# Side-chain edits in a nanobody directed at bacterial thioredoxin

The target was a bacterial thioredoxin.

Target sequence: MEHLTLDTFKTKVFDFENSKEWKFEGDKPCIIDFYADWCGPCKMVAPILEELSKEYDGKVDIYKIDTEKEQELAGVFGIRSIPSILFVPMNAQPQMAAGALPKNAFEQAIKEVLSVEK

Starting nanobody (VHH), numbered sequentially along the chain: QVQLQESGGGLVQAGGSLRLSCAASGSISSFISATWYRQAPGKQREWVATMIVETFIMYASSVEGRFTLSRDNAKNTVYLQMNSLKPEDTAVYYCNLYRKRRSYWGQGTQVTVSS

All structures and outcomes reflect a computational model's view of the interface, and none was measured in a laboratory.

## Design 1: I52Q

Predicted affinity for the target decreased following I52Q, with the starting nanobody as the baseline. The edit replaced a branched hydrocarbon side chain in CDR2 with a polar amide. Neither sequence could be placed on the target with confidence, so the decrease could not be traced to particular contacts. The starting nanobody remained the baseline.

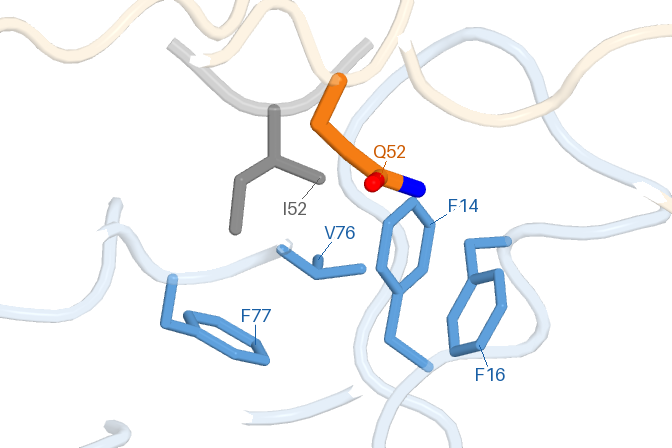
Binder edit I52Q near target F14, F16, V76 and F77, with the old side chain in gray, the new one in orange and target residues in blue. Here and below, any dashes link polar atoms that lie close in one sampled model; the text goes by what most predictions agree on, which may be fewer bonds.

## Design 2: F56R

When F56R was introduced into the baseline, predicted binding declined. An aromatic ring in CDR2 gave way to a long, positively charged side chain. The binding mode was uncertain both before and after, leaving no contacts to explain the result, and the edit was dropped.

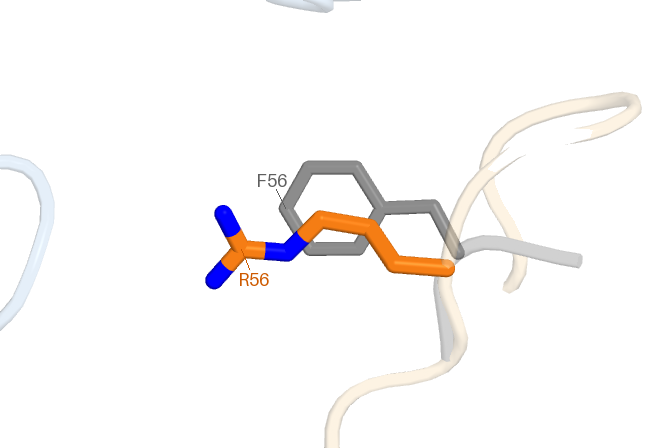
Binder edit F56R, with the old binder laid onto the new pose and no target residue close enough to be drawn.

## Design 3: T50Y

Introducing T50Y into the binder lowered its predicted affinity. This CDR2 edit exchanged a small hydroxyl-bearing side chain for a much larger aromatic one. The model again found no reliable placement, so the cause remained unknown. The baseline kept T50.

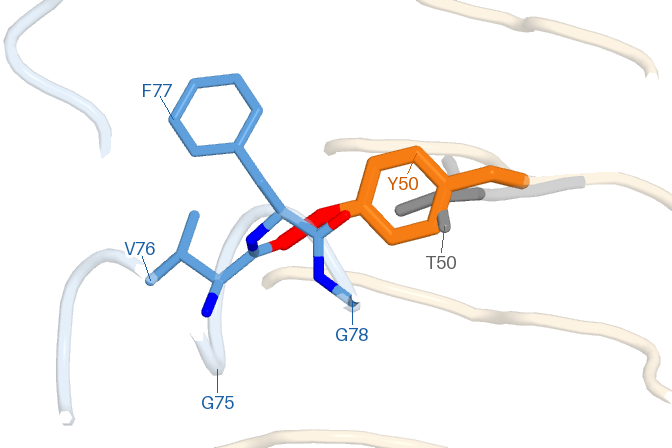
Binder edit T50Y near target G75, V76, F77 and G78.

## Design 4: N96L

With N96L, the binder was predicted to bind far better than the baseline. The N96 sequence had lacked a well-defined position on the target, whereas the edited binder adopted one, with L96 of CDR3 resting against target R80.

Although arginine ends in a charged group, its stalk of methylene groups offers a surface for hydrophobic packing. Leucine plausibly suited that surface better than the polar amide of asparagine, though it may also have helped by stabilizing the nanobody itself. N96L was carried forward as the new baseline.

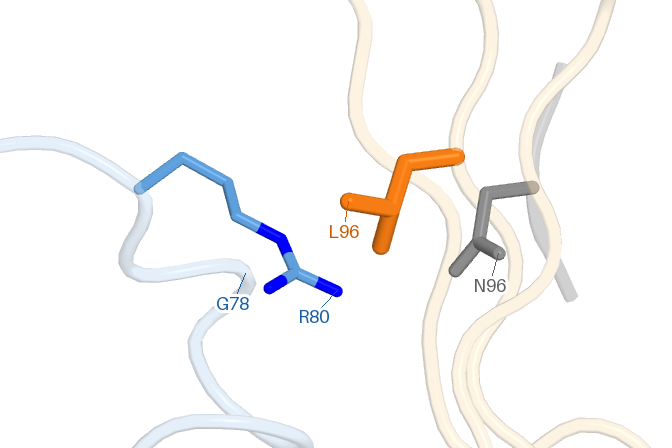
Binder edit N96L near target G78 and R80.

## Design 5: I52V

I52V probably left the binder holding the target less tightly than the baseline did, according to the prediction. Binder I52 packed against the helical target residues V76 and F77, and V52 reached the same partners.

The identity of the contacts therefore did not explain the decline. Valine is one carbon smaller and may have filled the space less completely. Together with the earlier result for glutamine, this suggested that the position needed both the size and the nonpolar character of isoleucine, which was retained.

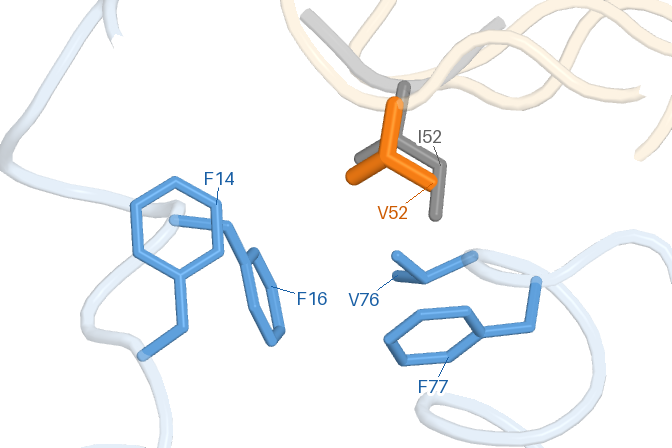
Binder edit I52V near target F14, F16, V76 and F77.

## Design 6: V53A

For V53A, the computed result was a large decline in affinity from the baseline. Binder V53, in CDR2, had lain against F14, F16 and K20 in a target loop. With alanine, the complex could no longer be modelled with confidence. A lone methyl group was presumably too short to engage this loop, and the edit was discarded.

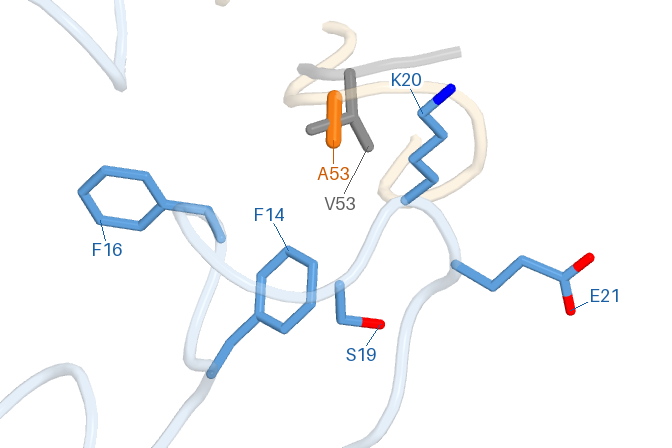
Binder edit V53A near target F14, F16, S19, K20 and E21.

## Design 7: E54D

Relative to the baseline, predicted affinity fell sharply following E54D. Binder E54, also in CDR2, had made only glancing contact with target K20, yet shortening it while keeping its negative charge left the binding mode unresolved.

So light a contact did not account for so large an effect. Aspartate has different backbone preferences from glutamate and might have altered the shape of CDR2, but this was conjecture. The baseline kept E54.

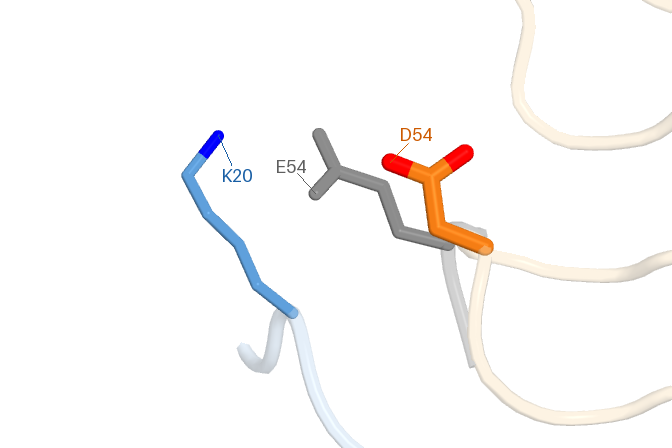
Binder edit E54D near target K20.

## Design 8: F56L

When F56L was introduced into the baseline, predicted binding improved. Binder F56 had touched target F14, W22, F77 and P94, while L56 kept only W22 and P94. Elsewhere, the binder's framework residue W47 gained packing against target A98, and binder L96 came into contact with target G78.

The smaller, more flexible leucine may have let the binder settle more closely while still presenting a nonpolar surface to the target's tryptophan and proline. A preference for a compact hydrophobic group would also fit the earlier decline with arginine. The baseline became N96L + F56L.

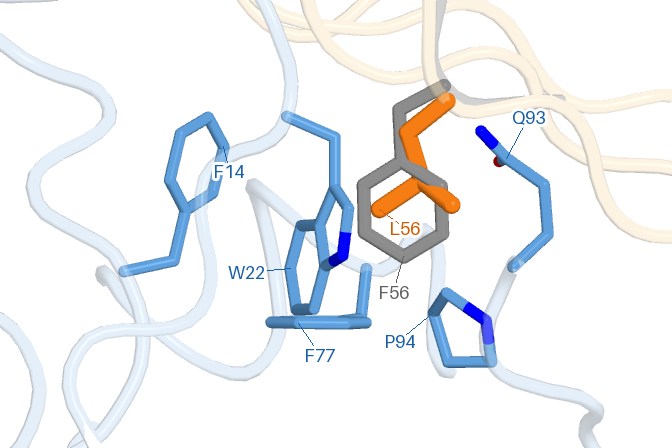
Binder edit F56L near target F14, W22, F77, Q93 and P94.

## Design 9: Y98F

Introducing Y98F into the binder left its predicted affinity about the same. Binder Y98, in CDR3, lay against G75 and V76 of the target helix. F98 preserved that packing and also touched target E72. The ring thus appeared to supply the useful contact, with little contribution from the hydroxyl. The edit was not carried forward.

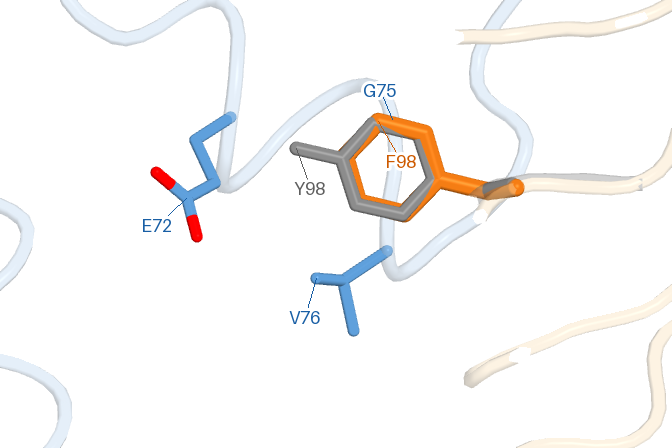
Binder edit Y98F near target E72, G75 and V76.

## Design 10: M58Y

As for M58Y, the modelled binder ended up binding far worse than the baseline. M58 of CDR2 had nestled among target F77, L86, P94, Q95 and M96, a largely hydrophobic patch where helix, loop and strand residues met. The tyrosine variant had no dependable docked structure.

Methionine is unbranched and can bend to fit an irregular surface. A broad, rigid ring with a polar tip probably could not occupy the same space. M58 was retained.

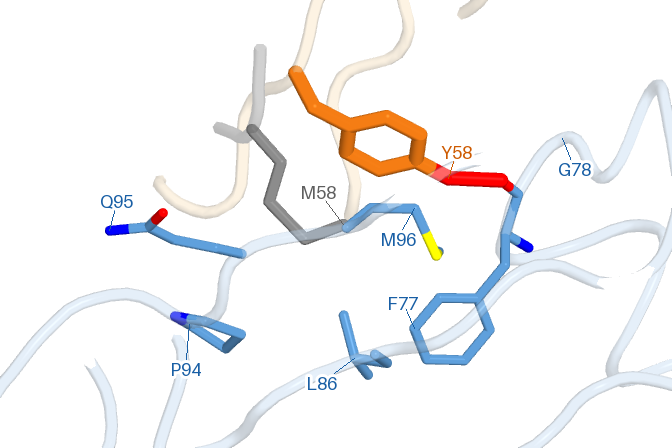
Binder edit M58Y near target F77, G78, L86, P94, Q95 and M96.

## Design 11: I32R

I32R was expected to leave the binder less tightly bound than the baseline. I32 of CDR1 packed against target F16 and V76, whereas R32 kept only V76. Binder Y98 gained contact with target E72, but binder L96 separated from target G78. Hydrogen bonds were also lost between binder S33 and the target G75 backbone, and between the backbones of binder E54 and target K20.

A long, charged side chain beside this nonpolar surface may have shifted the binder enough to disturb the other CDRs. The edit was dropped.

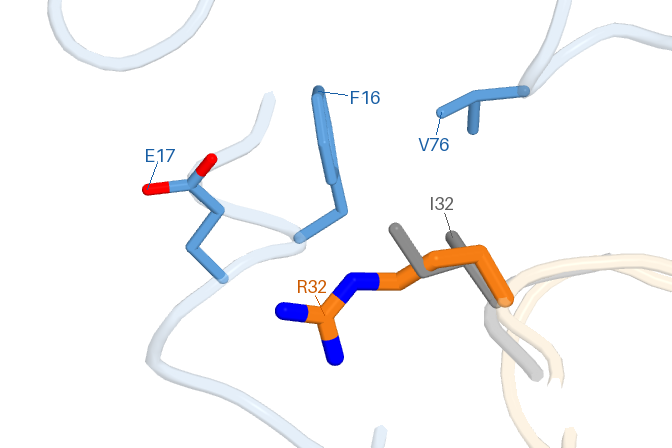
Binder edit I32R near target F16, E17 and V76.

## Design 12: V53T

The prediction for V53T showed no real departure from the baseline affinity. Binder V53 contacted target F14, F16, K20 and E21. T53 kept all but E21 and added a hydrogen bond to the target K20 backbone, while binder S33 lost its bond to target G75.

Threonine has nearly the shape of valine, which probably preserved the packing that alanine could not supply. Its hydroxyl showed that the loop's backbone was within reach of a polar group, although without net benefit here. The baseline was unchanged.

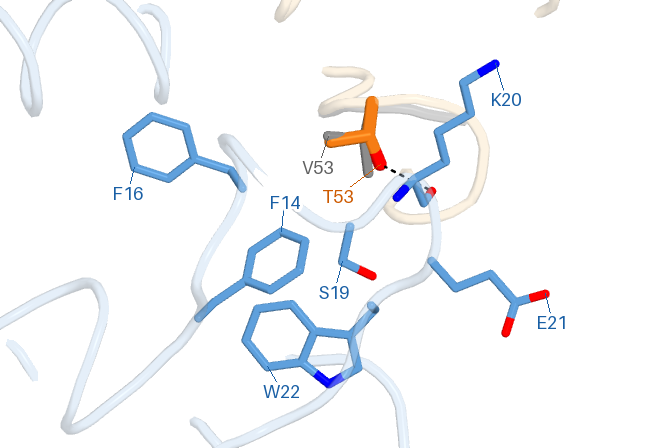
Binder edit V53T near target F14, F16, S19, K20, E21 and W22.

## Design 13: I32V

Predicted affinity was maintained near the baseline level following I32V. Binder V32 stayed against target V76 but did not reach F16. The hydrogen bond from binder S33 to target G75 disappeared, as did a potentially repulsive approach between binder R45 and target R80.

Valine and arginine both gave up the F16 contact and the S33 bond, but only arginine lowered predicted affinity. Its charge or bulk, and the wider disturbance that accompanied it, were therefore the likelier cause of that decline. The baseline kept I32.

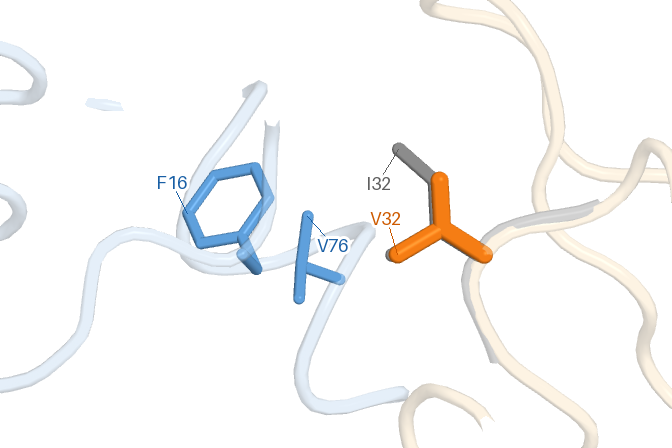
Binder edit I32V near target F16 and V76.

## Design 14: Y98K

When Y98K was introduced into the baseline, computed binding weakened. Like tyrosine, binder K98 touched target G75 and V76, and it added packing and a salt bridge with target E72. The backbone of binder R101 also formed a hydrogen bond to E72. However, binder Y37 and R45 lost their hydrogen bonds to the target R80 backbone, and binder S33 lost its bond to target G75.

An exposed salt bridge often yields little because water competes for both charges. Here it apparently did not offset losing the flat ring, shared by tyrosine and phenylalanine, and the framework's bonds to the R80 backbone. The edit was not kept.

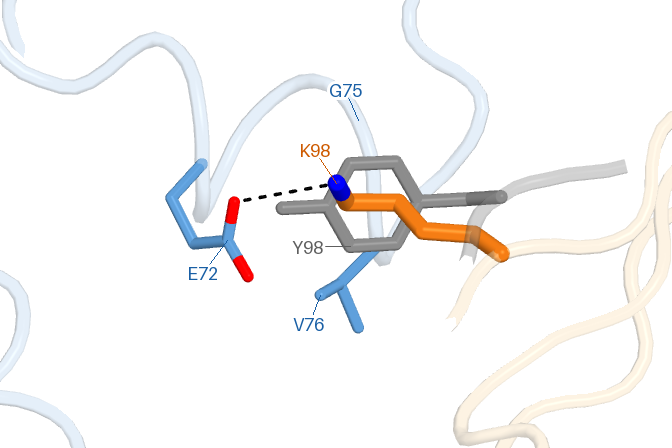
Binder edit Y98K near target E72, G75 and V76.

## Design 15: I57L

Introducing I57L kept the binder's predicted affinity close to that of the baseline. I57 of CDR2 only grazed target Q93, whereas L57 formed a hydrogen bond to it through the binder's backbone. Such a bond does not require a particular side chain, which may explain why the two isomers performed alike. I57 was retained.

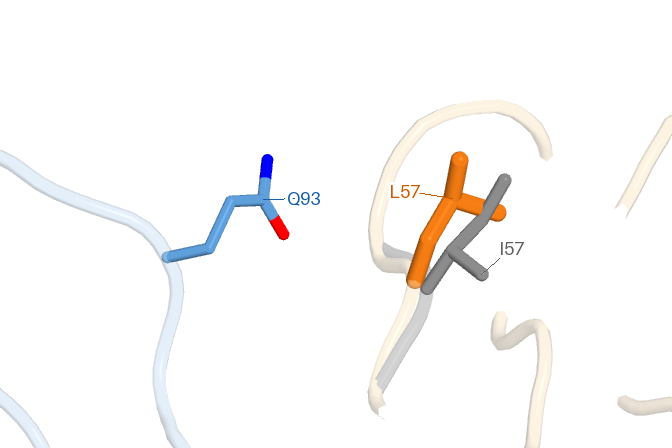
Binder edit I57L near target Q93.

## Design 16: V53R

With V53R, the binder ended up binding far better than the baseline in the prediction. Valine had packed against target F14, F16, K20 and E21. R53 kept the packing with F16 and K20 and formed hydrogen bonds to the backbone of target F16 and S19. Binder L56 also gained contact with target F14.

Arginine's stalk could stand in for the nonpolar bulk of valine while its guanidinium group donated hydrogen bonds to the loop's carbonyls, a combination that probably explained the gain. Binder R45 lost both its hydrogen bond and its like-charge approach to target R80, and binder S33 lost its bond to target G75. The baseline became N96L + F56L + V53R.

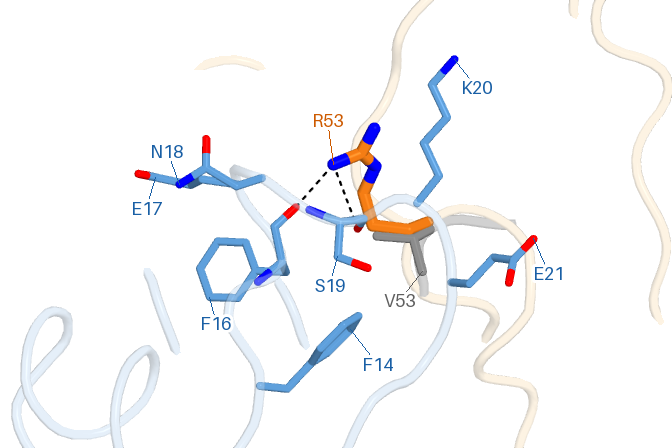
Binder edit V53R near target F14, F16, E17, N18, S19, K20 and E21.

## Design 17: R53K

R53K probably left the binder holding the target less tightly, by the model's estimate. Binder K53 formed hydrogen bonds to the backbone of target F16 and E17, rather than F16 and S19, and lacked arginine's packing against F16 and K20. Binder E54 lost its packing and backbone pairing with target K20, and binder T55 lost its bond to the target W22 backbone.

Some contacts were gained: binder S33 bonded to target G75, binder T35 touched target G78, and binder T55 touched target K20. These evidently did not compensate. Positive charge alone thus seemed insufficient, and arginine's broad, planar end group may have held CDR2 in better register with the target loop. R53 was retained.

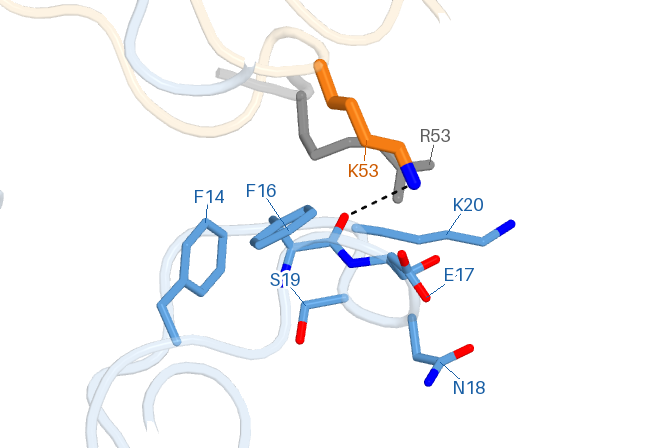
Binder edit R53K near target F14, F16, E17, N18, S19 and K20.

## Design 18: Y98F

For Y98F, predicted affinity was essentially level with the baseline. In this background, both rings packed against target E72, G75 and V76. New contacts of binder T35 with target G78 and binder M58 with target Q95 brought no clear benefit. The hydroxyl again appeared dispensable, and the edit was not adopted.

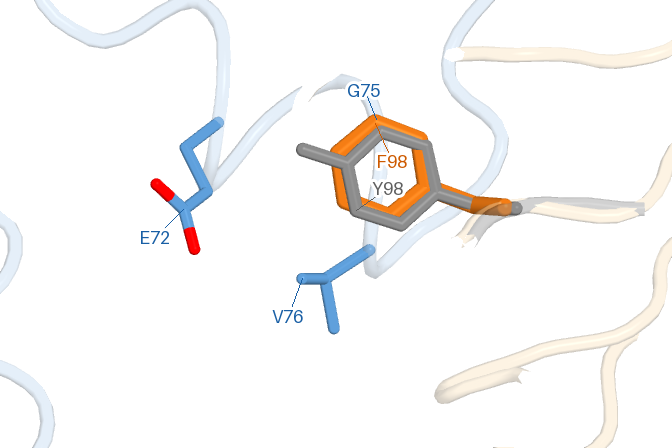
Binder edit Y98F near target E72, G75 and V76.

## Final design

The best design carried V53R + F56L + N96L. It was predicted to bind far better than the starting nanobody, and its interface was modelled with confidence.

Final sequence: QVQLQESGGGLVQAGGSLRLSCAASGSISSFISATWYRQAPGKQREWVATMIRETLIMYASSVEGRFTLSRDNAKNTVYLQMNSLKPEDTAVYYCLLYRKRRSYWGQGTQVTVSS

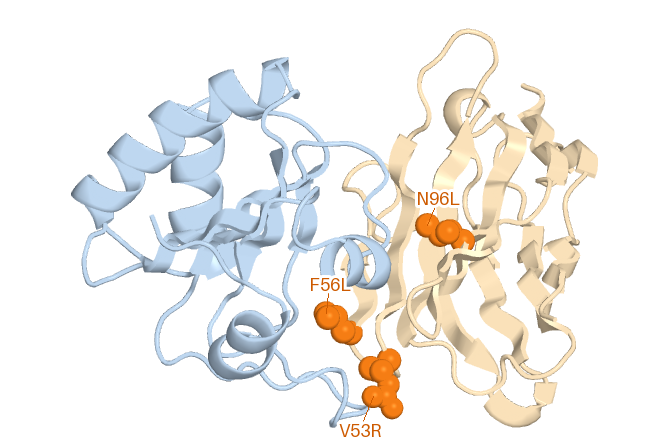
The whole final complex, with the target in pale blue, the binder in pale orange and the side chains that differ from the start as orange spheres.

## What the predictions favored

CDR2 carried much of the interface, and its nonpolar contacts were sensitive to size and shape. The predictions favored isoleucine at binder position 52 against target V76 and F77, leucine at 56 against target F14, W22 and P94, and flexible methionine at 58 against target F77, L86, P94 and M96. Framework W47 extended this surface to target M96 and A98.

The target loop from F16 to W22 offered backbone hydrogen bonds. Arginine was preferred at binder position 53, where it combined such bonds with packing. Binder E54 and T55 continued the bonding to target K20 and W22, and glutamate was strongly preferred to aspartate at 54.

Around target G78 and R80, the predictions favored leucine at binder position 96, accompanied by framework W105 against R80 and hydrogen bonds from binder Y37 to the target backbone. Along the target helix, they favored an aromatic ring at binder position 98 and a small branched hydrophobic residue at 32. Position 57 accepted either isoleucine or leucine.

The predictions argued against trimming the side chains at binder positions 52 to 54, placing a bulky ring at 58, substituting lysine for arginine at 53, and adding positive charge at 32 or 98. Q52, R56 and Y50 were also disfavored, though only in a binder whose placement was uncertain. New polar contacts coincided with a predicted gain when the surrounding packing and backbone pairing largely survived, and did not secure one on their own.